Editing a nanobody against a salmonid Ig-like domain

The nanobody covered a patch of strands and adjoining loops on an Ig-like domain-containing protein from Salmoninae, a surface where aromatic side chains lay among polar ones. All structures and outcomes described here were computed, and none was checked by experiment.

The target, possibly one domain of the full protein: SITISLLVQTTLQAFMTLKSVIATEGGLVTLSCHYNTTDTNAYLYWYKQEANDFPKHILSRFSFGPGDNAAGFKERFNASLNAKTQSVPLTIQRLQLSDSAMYYCALSEKPGVSFCHNYTCVHSFHCVK

The starting nanobody: QVQLQESGGGLVQSGGSLRLSCAASRNNFRPAAMGWYRQAPGNQRELVASILMGIPPMYVDSVKGRFTISRDIAENTVYLQMNSLNPEDTAVYYCKGGRTYGPTNEDYWGKGTQVTVSS

Folding the sequences together gives this model.
Amino acid sequence: SITISLLVQTTLQAFMTLKSVIATEGGLVTLSCHYNTTDTNAYLYWYKQEANDFPKHILSRFSFGPGDNAAGFKERFNASLNAKTQSVPLTIQRLQLSDSAMYYCALSEKPGVSFCHNYTCVHSFHCVK
Amino acid sequence: QVQLQESGGGLVQSGGSLRLSCAASRNNFRPAAMGWYRQAPGNQRELVASILMGIPPMYVDSVKGRFTISRDIAENTVYLQMNSLNPEDTAVYYCKGGRTYGPTNEDYWGKGTQVTVSS
Repeated sequence: SITISLLVQTTLQAFMTLKSVIATEGGLVTLSCHYNTTDTNAYLYWYKQEANDFPKHILSRFSFGPGDNAAGFKERFNASLNAKTQSVPLTIQRLQLSDSAMYYCALSEKPGVSFCHNYTCVHSFHCVK
Repeated sequence: QVQLQESGGGLVQSGGSLRLSCAASRNNFRPAAMGWYRQAPGNQRELVASILMGIPPMYVDSVKGRFTISRDIAENTVYLQMNSLNPEDTAVYYCKGGRTYGPTNEDYWGKGTQVTVSS
């Protein structure tokens, strides 16, 4: 079952869409992310944050060239940037219970500057047996 | 060679307030994620709050509504406003910054600043 939850606008963030996603261990999930920019250079980042833990970088994808995956996220995690649809969906395969976390997608229009993001997607993902 | 430096700790009475600051030694060190941890004597270091690229901050339950993390991009500084302090908040508070680009998730820690809340 899928539960859709909205992040309350009382945060300091502009608008963010929170989706609740459930999938089974051993399976595959794709978490959507759409961005909006007029800049020809887009830097897209996916982050994972477990409850009461610091956020971790999963991978980056660039509109103008290849990105990179962080260590520990090279085998089961992938994303493909689609400039036509302005999207960068994250696919996680061979799901494990430890994949349960909040997942964030962020846009930057400058390299090495993680503060500039015009579009953010948030997923609450639950991997079940 | 990045160094993080906390300031603003000290002794305060229960119910009081303190504001912690954390600055990076290099202007080009601007990680996507910054956070605060604390460690009381004999305990493990625990997350208090984190902030990621303007995403709403995350707080552990024990500090929600009392603590506020914020980030000044221009000053390359992260803050922790601590209100309604109680003796259980007594700890060394550490700033953390994570490398958030490239192939590693390296962590950078400050030296810590002592917060003591008297009853």

Numbering runs sequentially along each chain and follows no antibody scheme. Each trial edited the incumbent, the best design so far, and was compared with it.

Trial 1 made M53L in CDR2, where methionine rested against target S114. Predicted affinity was essentially unchanged, and the edit was not kept. Leucine leaned on target F115 instead, and binder M58 lost target N52. One hydrophobic side chain apparently served about as well as the other.

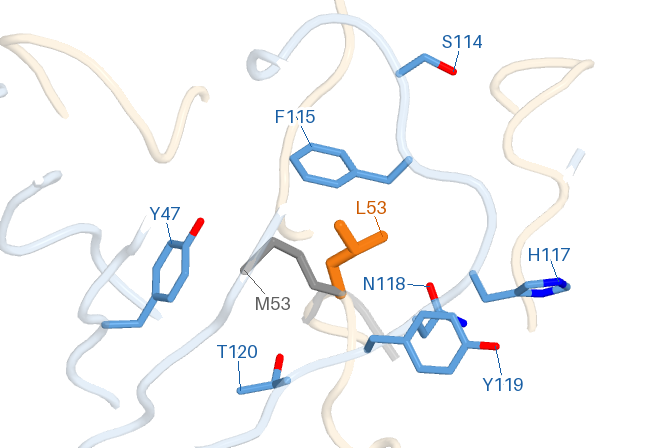
M53L near target S114 and F115, with the old side chain gray, the new one orange and target residues blue. Dashes in these pictures mark polar contacts in a single prediction; the text follows the consensus of the predictions, so the two can differ.

Trial 2 made Y101L in CDR3. The tyrosine touched target Y45, G112 and S114 and hydrogen-bonded to the V113 backbone. Predicted affinity decreased. Leucine retained only G112, probably because it lacked the ring's reach and the hydroxyl. Binder S50 gained target F54, while binder R30 and M58 lost contacts.

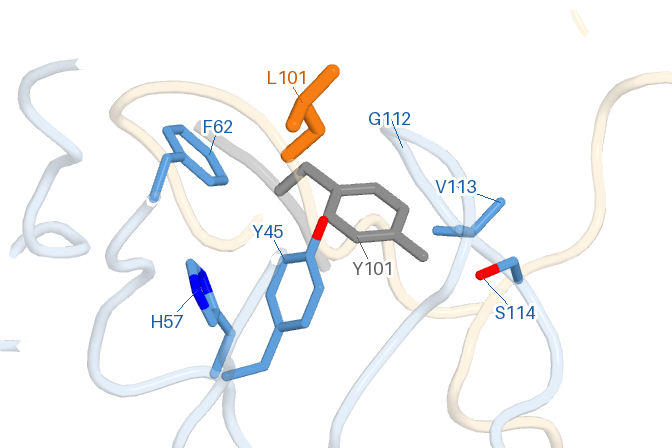
Y101L with target Y45, G112, V113 and S114.

Trial 3 was R30W+L52N+G54L. In CDR1, R30 touched target F115 and hydrogen-bonded through its backbone to S114. In CDR2, L52 lay against target Y47, P55 and Y104, and G54 grazed target H117. The calculation strongly disfavored the set and gave no reliable binding geometry. Putting polar asparagine on a hydrophobic patch may have contributed, but no edit was isolated.

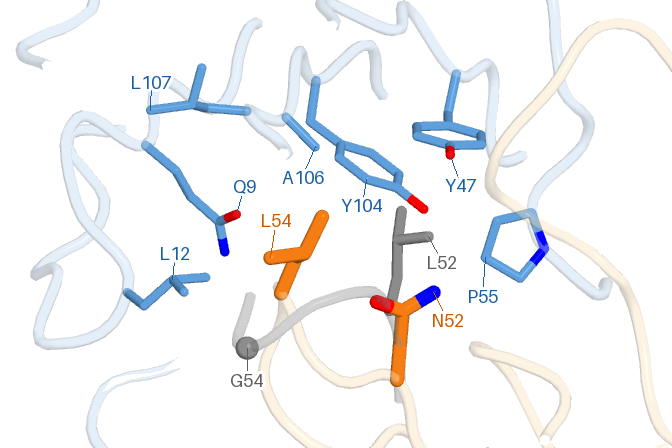
G54L and L52N with target Y47, P55 and Y104.

Trial 4 was G35Q+I55V+G102S. Binder G35 brushed target F54, I55 contacted target M16 and Y104, and G102 skimmed target H57, D68 and A70. Predicted affinity decreased sharply, and the binder could not be placed with confidence. Either glycine may have supplied necessary room or flexibility.

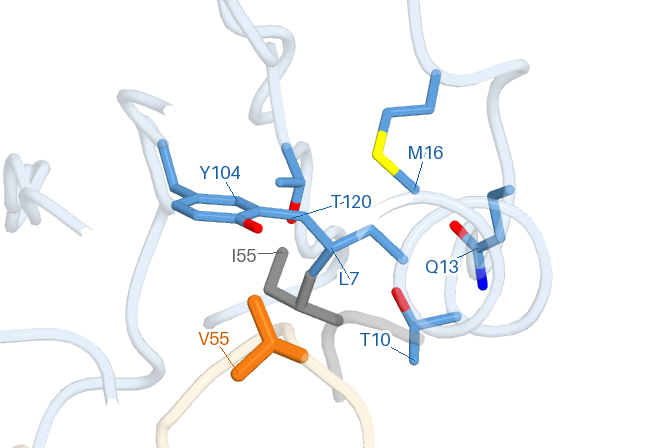
I55V with target M16 and Y104.

Trial 5 combined G97F+Y101H+N105H in CDR3. G97 lay just within reach of target F54, Y101 spanned target Y45 and the G112–S114 loop, and N105 touched target K56 and H57, hydrogen-bonding to the latter's backbone. This variant was heavily disfavored. With no trustworthy complex, crowding at position 97 could not be distinguished from lost hydrogen bonds.

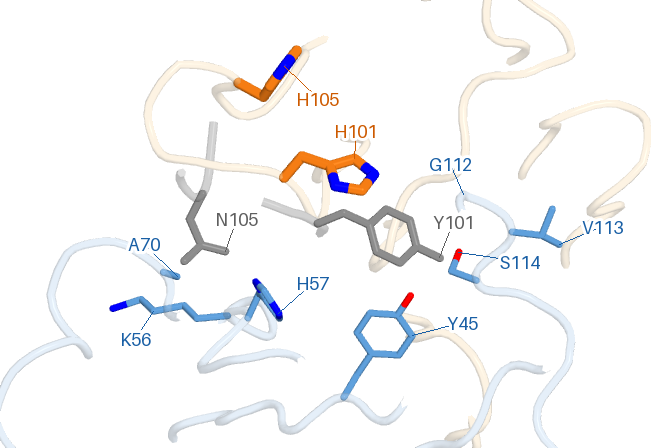
Y101H and N105H laid onto the earlier pose, with target Y45, K56, H57 and V113.

Trial 6 made G97D alone, at the glycine that grazed target F54. Predicted affinity decreased, and the pose was uncertain. Since phenylalanine had also appeared here in a disfavored variant, space beside the target's ring may have been limited.

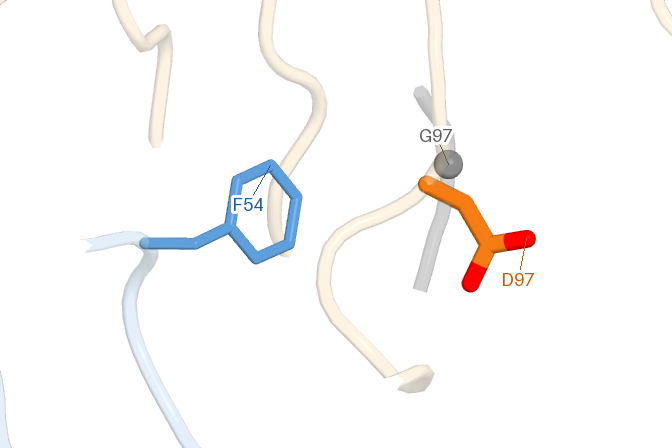
G97D laid onto the earlier pose, beside target F54.

Trial 7 was R30E+S50A+L52R. R30 met target S114 and F115, S50 in CDR2 hydrogen-bonded to target Q49, and L52 covered target Y47, P55 and Y104. A large decrease in predicted affinity followed, with no dependable structure. Removing the hydroxyl and burying a charge were both plausible causes.

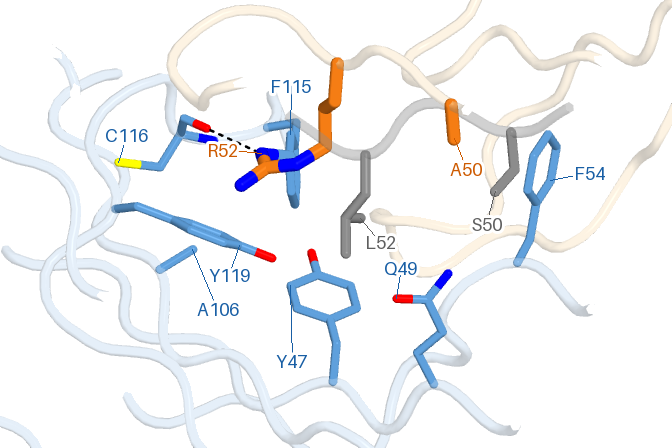
L52R and S50A with target Y47, Q49 and F54.

Trial 8 made S50G, changing only the serine bonded to target Q49. The calculation strongly disfavored it and settled on no convincing pose. Glycine, like alanine before it, lacked the hydroxyl, suggesting that this hydrogen bond helped anchor the binder.

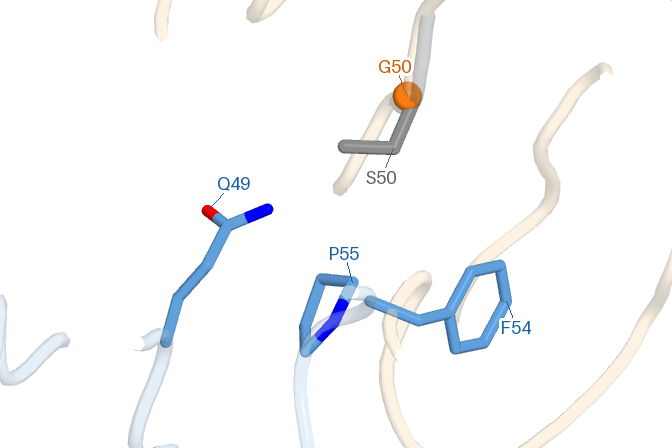
S50G laid onto the earlier pose, with target Q49, F54 and P55.

Trial 9 was G35R+M58V+Y101F. G35 bordered target F54, M58 touched target N52, and Y101 held target Y45 and the loop around V113. Predicted affinity decreased steeply, leaving the new contacts unclear. Arginine may have been too large for position 35, though either other edit could have mattered.

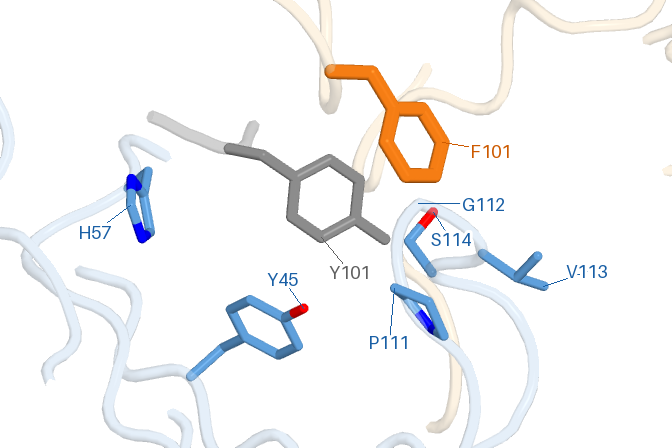
Y101F laid onto the earlier pose, with target Y45, G112, V113 and S114.

Trial 10 paired G35F+P56S, at the glycine beside target F54 and a CDR2 proline with no consistent target partner. The pair was strongly disfavored and yielded no credible complex. Every replacement of G35 had fared this way, consistent with tight space, although none was tried alone.

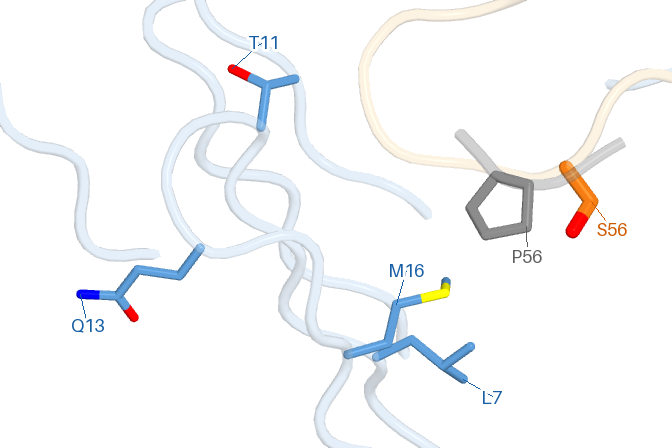
P56S with target Q13 and M16.

Trial 11 made N105R, replacing the asparagine that touched target K56 and bonded to the H57 backbone. Predicted affinity decreased, so the starting design remained the incumbent. Arginine found no lasting contact and the binder shifted, separating T100 from target Y47 and breaking the backbone hydrogen bond between P103 and target A71. The short amide probably fitted the target backbone better.

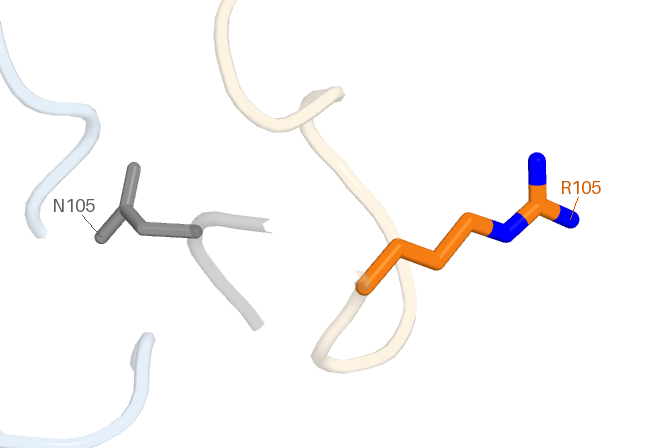
N105R with the old binder laid onto the new pose and no target residue near enough to draw.

Trial 12 was P56L+G98L. P56 had no stable contact, and G98 in CDR3 only brushed target F54. Predicted affinity increased, and the variant became the incumbent. In a shifted pose, L56 reached target M16 and Y104, which binder I55 gave up, and L98 lay against target Y47, F54, P55 and K56. Binder L47 and S50 also gained F54, while T100 lost target Y47. Added hydrophobic burial likely helped, though neither leucine could be credited separately.

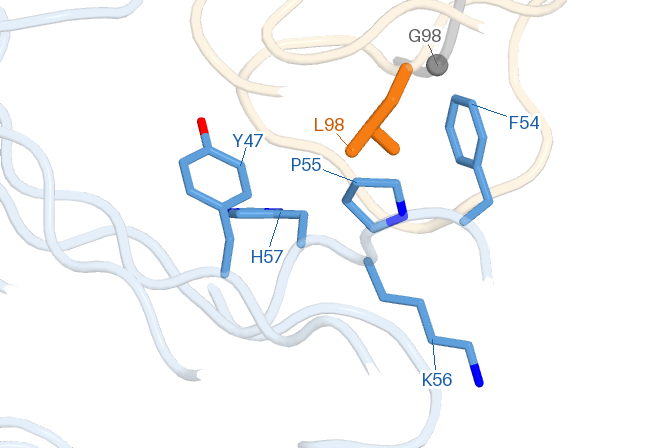
G98L with target Y47, F54, P55 and K56.

Trial 13 added R30D+P31F+P103G. By then R30 only grazed target S114, P31 skimmed target S114 and F115, and P103 shared a backbone hydrogen bond with target A71. The calculation favored the set, and all three were carried forward. D30 nestled against target G112, V113 and S114, hydrogen-bonding to S114 and the V113 backbone, whereas F31 and G103 made only glancing contacts. Binder T100 gained target H57, while M53, L98 and N105 lost target F115, Y47 and K56, respectively. A short carboxylate plausibly suited the loop's hydrogen-bond donors, but its contribution was not isolated.

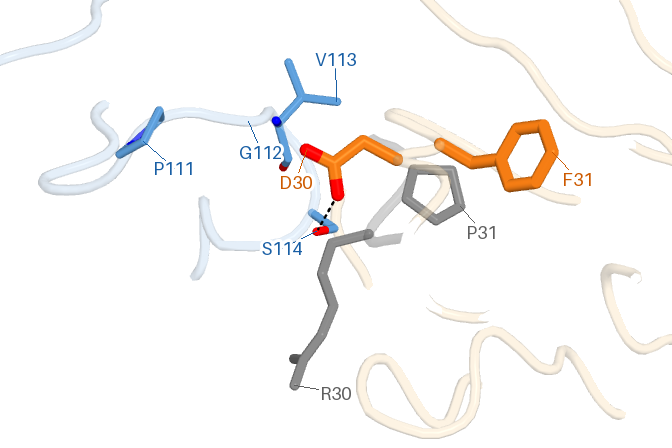
R30D and P31F with target G112, V113 and S114.

Trial 14 was L98P+N105D. L98 rested on target F54, and N105 bonded to the backbone of target H57. Predicted affinity decreased, and the incumbent stood. P98 still touched F54, but D105 had no persistent partner. The binder moved, with T100 losing H57 and L56 gaining target Y119. As with arginine, losing the amide's fit may have hurt, although proline could also have strained the loop.

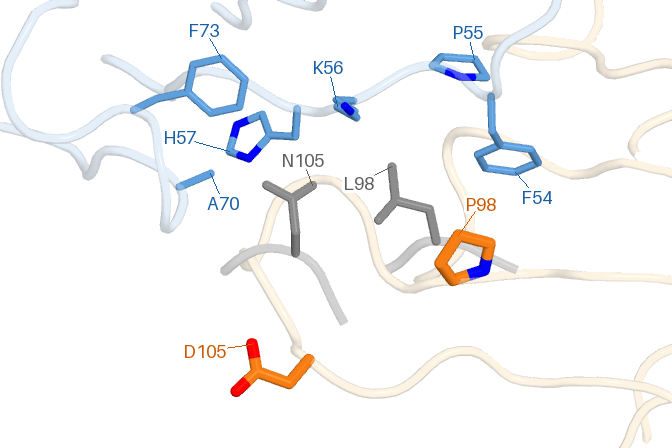
L98P and N105D with target F54, K56 and H57.

Trial 15 made M58N, where methionine contacted target Q49 and N52. The calculation showed no clear preference, so methionine stayed. Asparagine kept only Q49, suggesting that this position's contact with N52 mattered little.

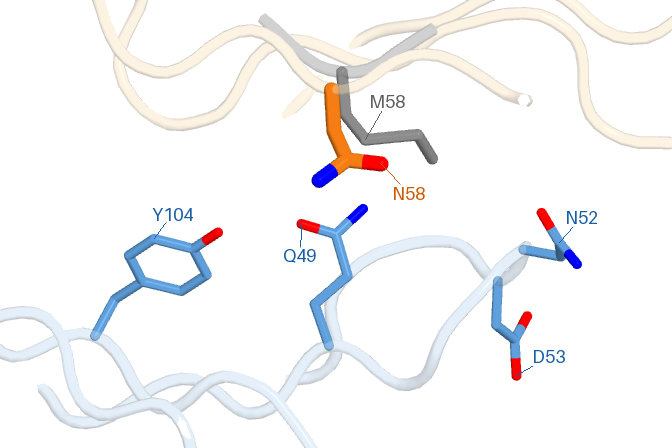
M58N with target Q49 and N52.

Trial 16 made T100V in CDR3, where threonine touched target H57. Predicted affinity increased, and the edit was kept. Valine retained H57 and also reached target V113. Exchanging a hydroxyl for a methyl group probably suited that nonpolar neighbor while preserving the branched shape.

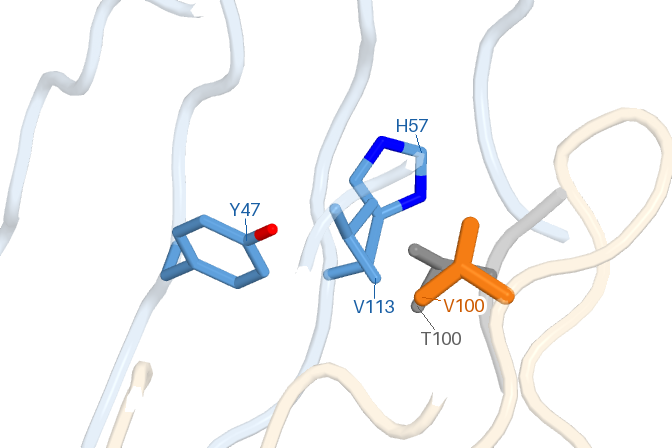
T100V with target Y47, H57 and V113.

The best design overall was R30D+P31F+P56L+G98L+T100V+P103G. It was strongly favored over the start, and its interface was predicted with confidence.

Its sequence: QVQLQESGGGLVQSGGSLRLSCAASRNNFDFAAMGWYRQAPGNQRELVASILMGILPMYVDSVKGRFTISRDIAENTVYLQMNSLNPEDTAVYYCKGLRVYGGTNEDYWGKGTQVTVSS

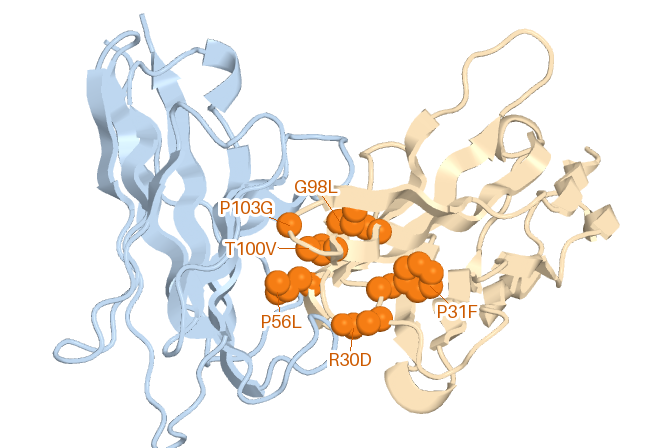
The final complex, with the target pale blue, the binder pale orange and side chains that differ from the start as orange spheres.

The predictions favored a largely hydrophobic interface supported by short polar side chains. Target F54 was surrounded by binder A33, Y37, L47, S50, K96 and L98, while binder L52, M53, I55 and L56 covered the patch containing target M16, Y47, Y104 and Y119. Leucines at binder positions 56 and 98 were favored as a pair, and valine at 100 on its own. Hydrogen bonds came from binder S50 to target Q49, N105 to the target H57 backbone, and D30, favored together with F31 and G103, to target V113 and S114.

Single edits argued against removing the binder's S50 side chain, replacing Y101 with leucine, or placing aspartate at 97 or arginine at 105. Less directly, combined edits suggested keeping position 35 small and position 52 hydrophobic.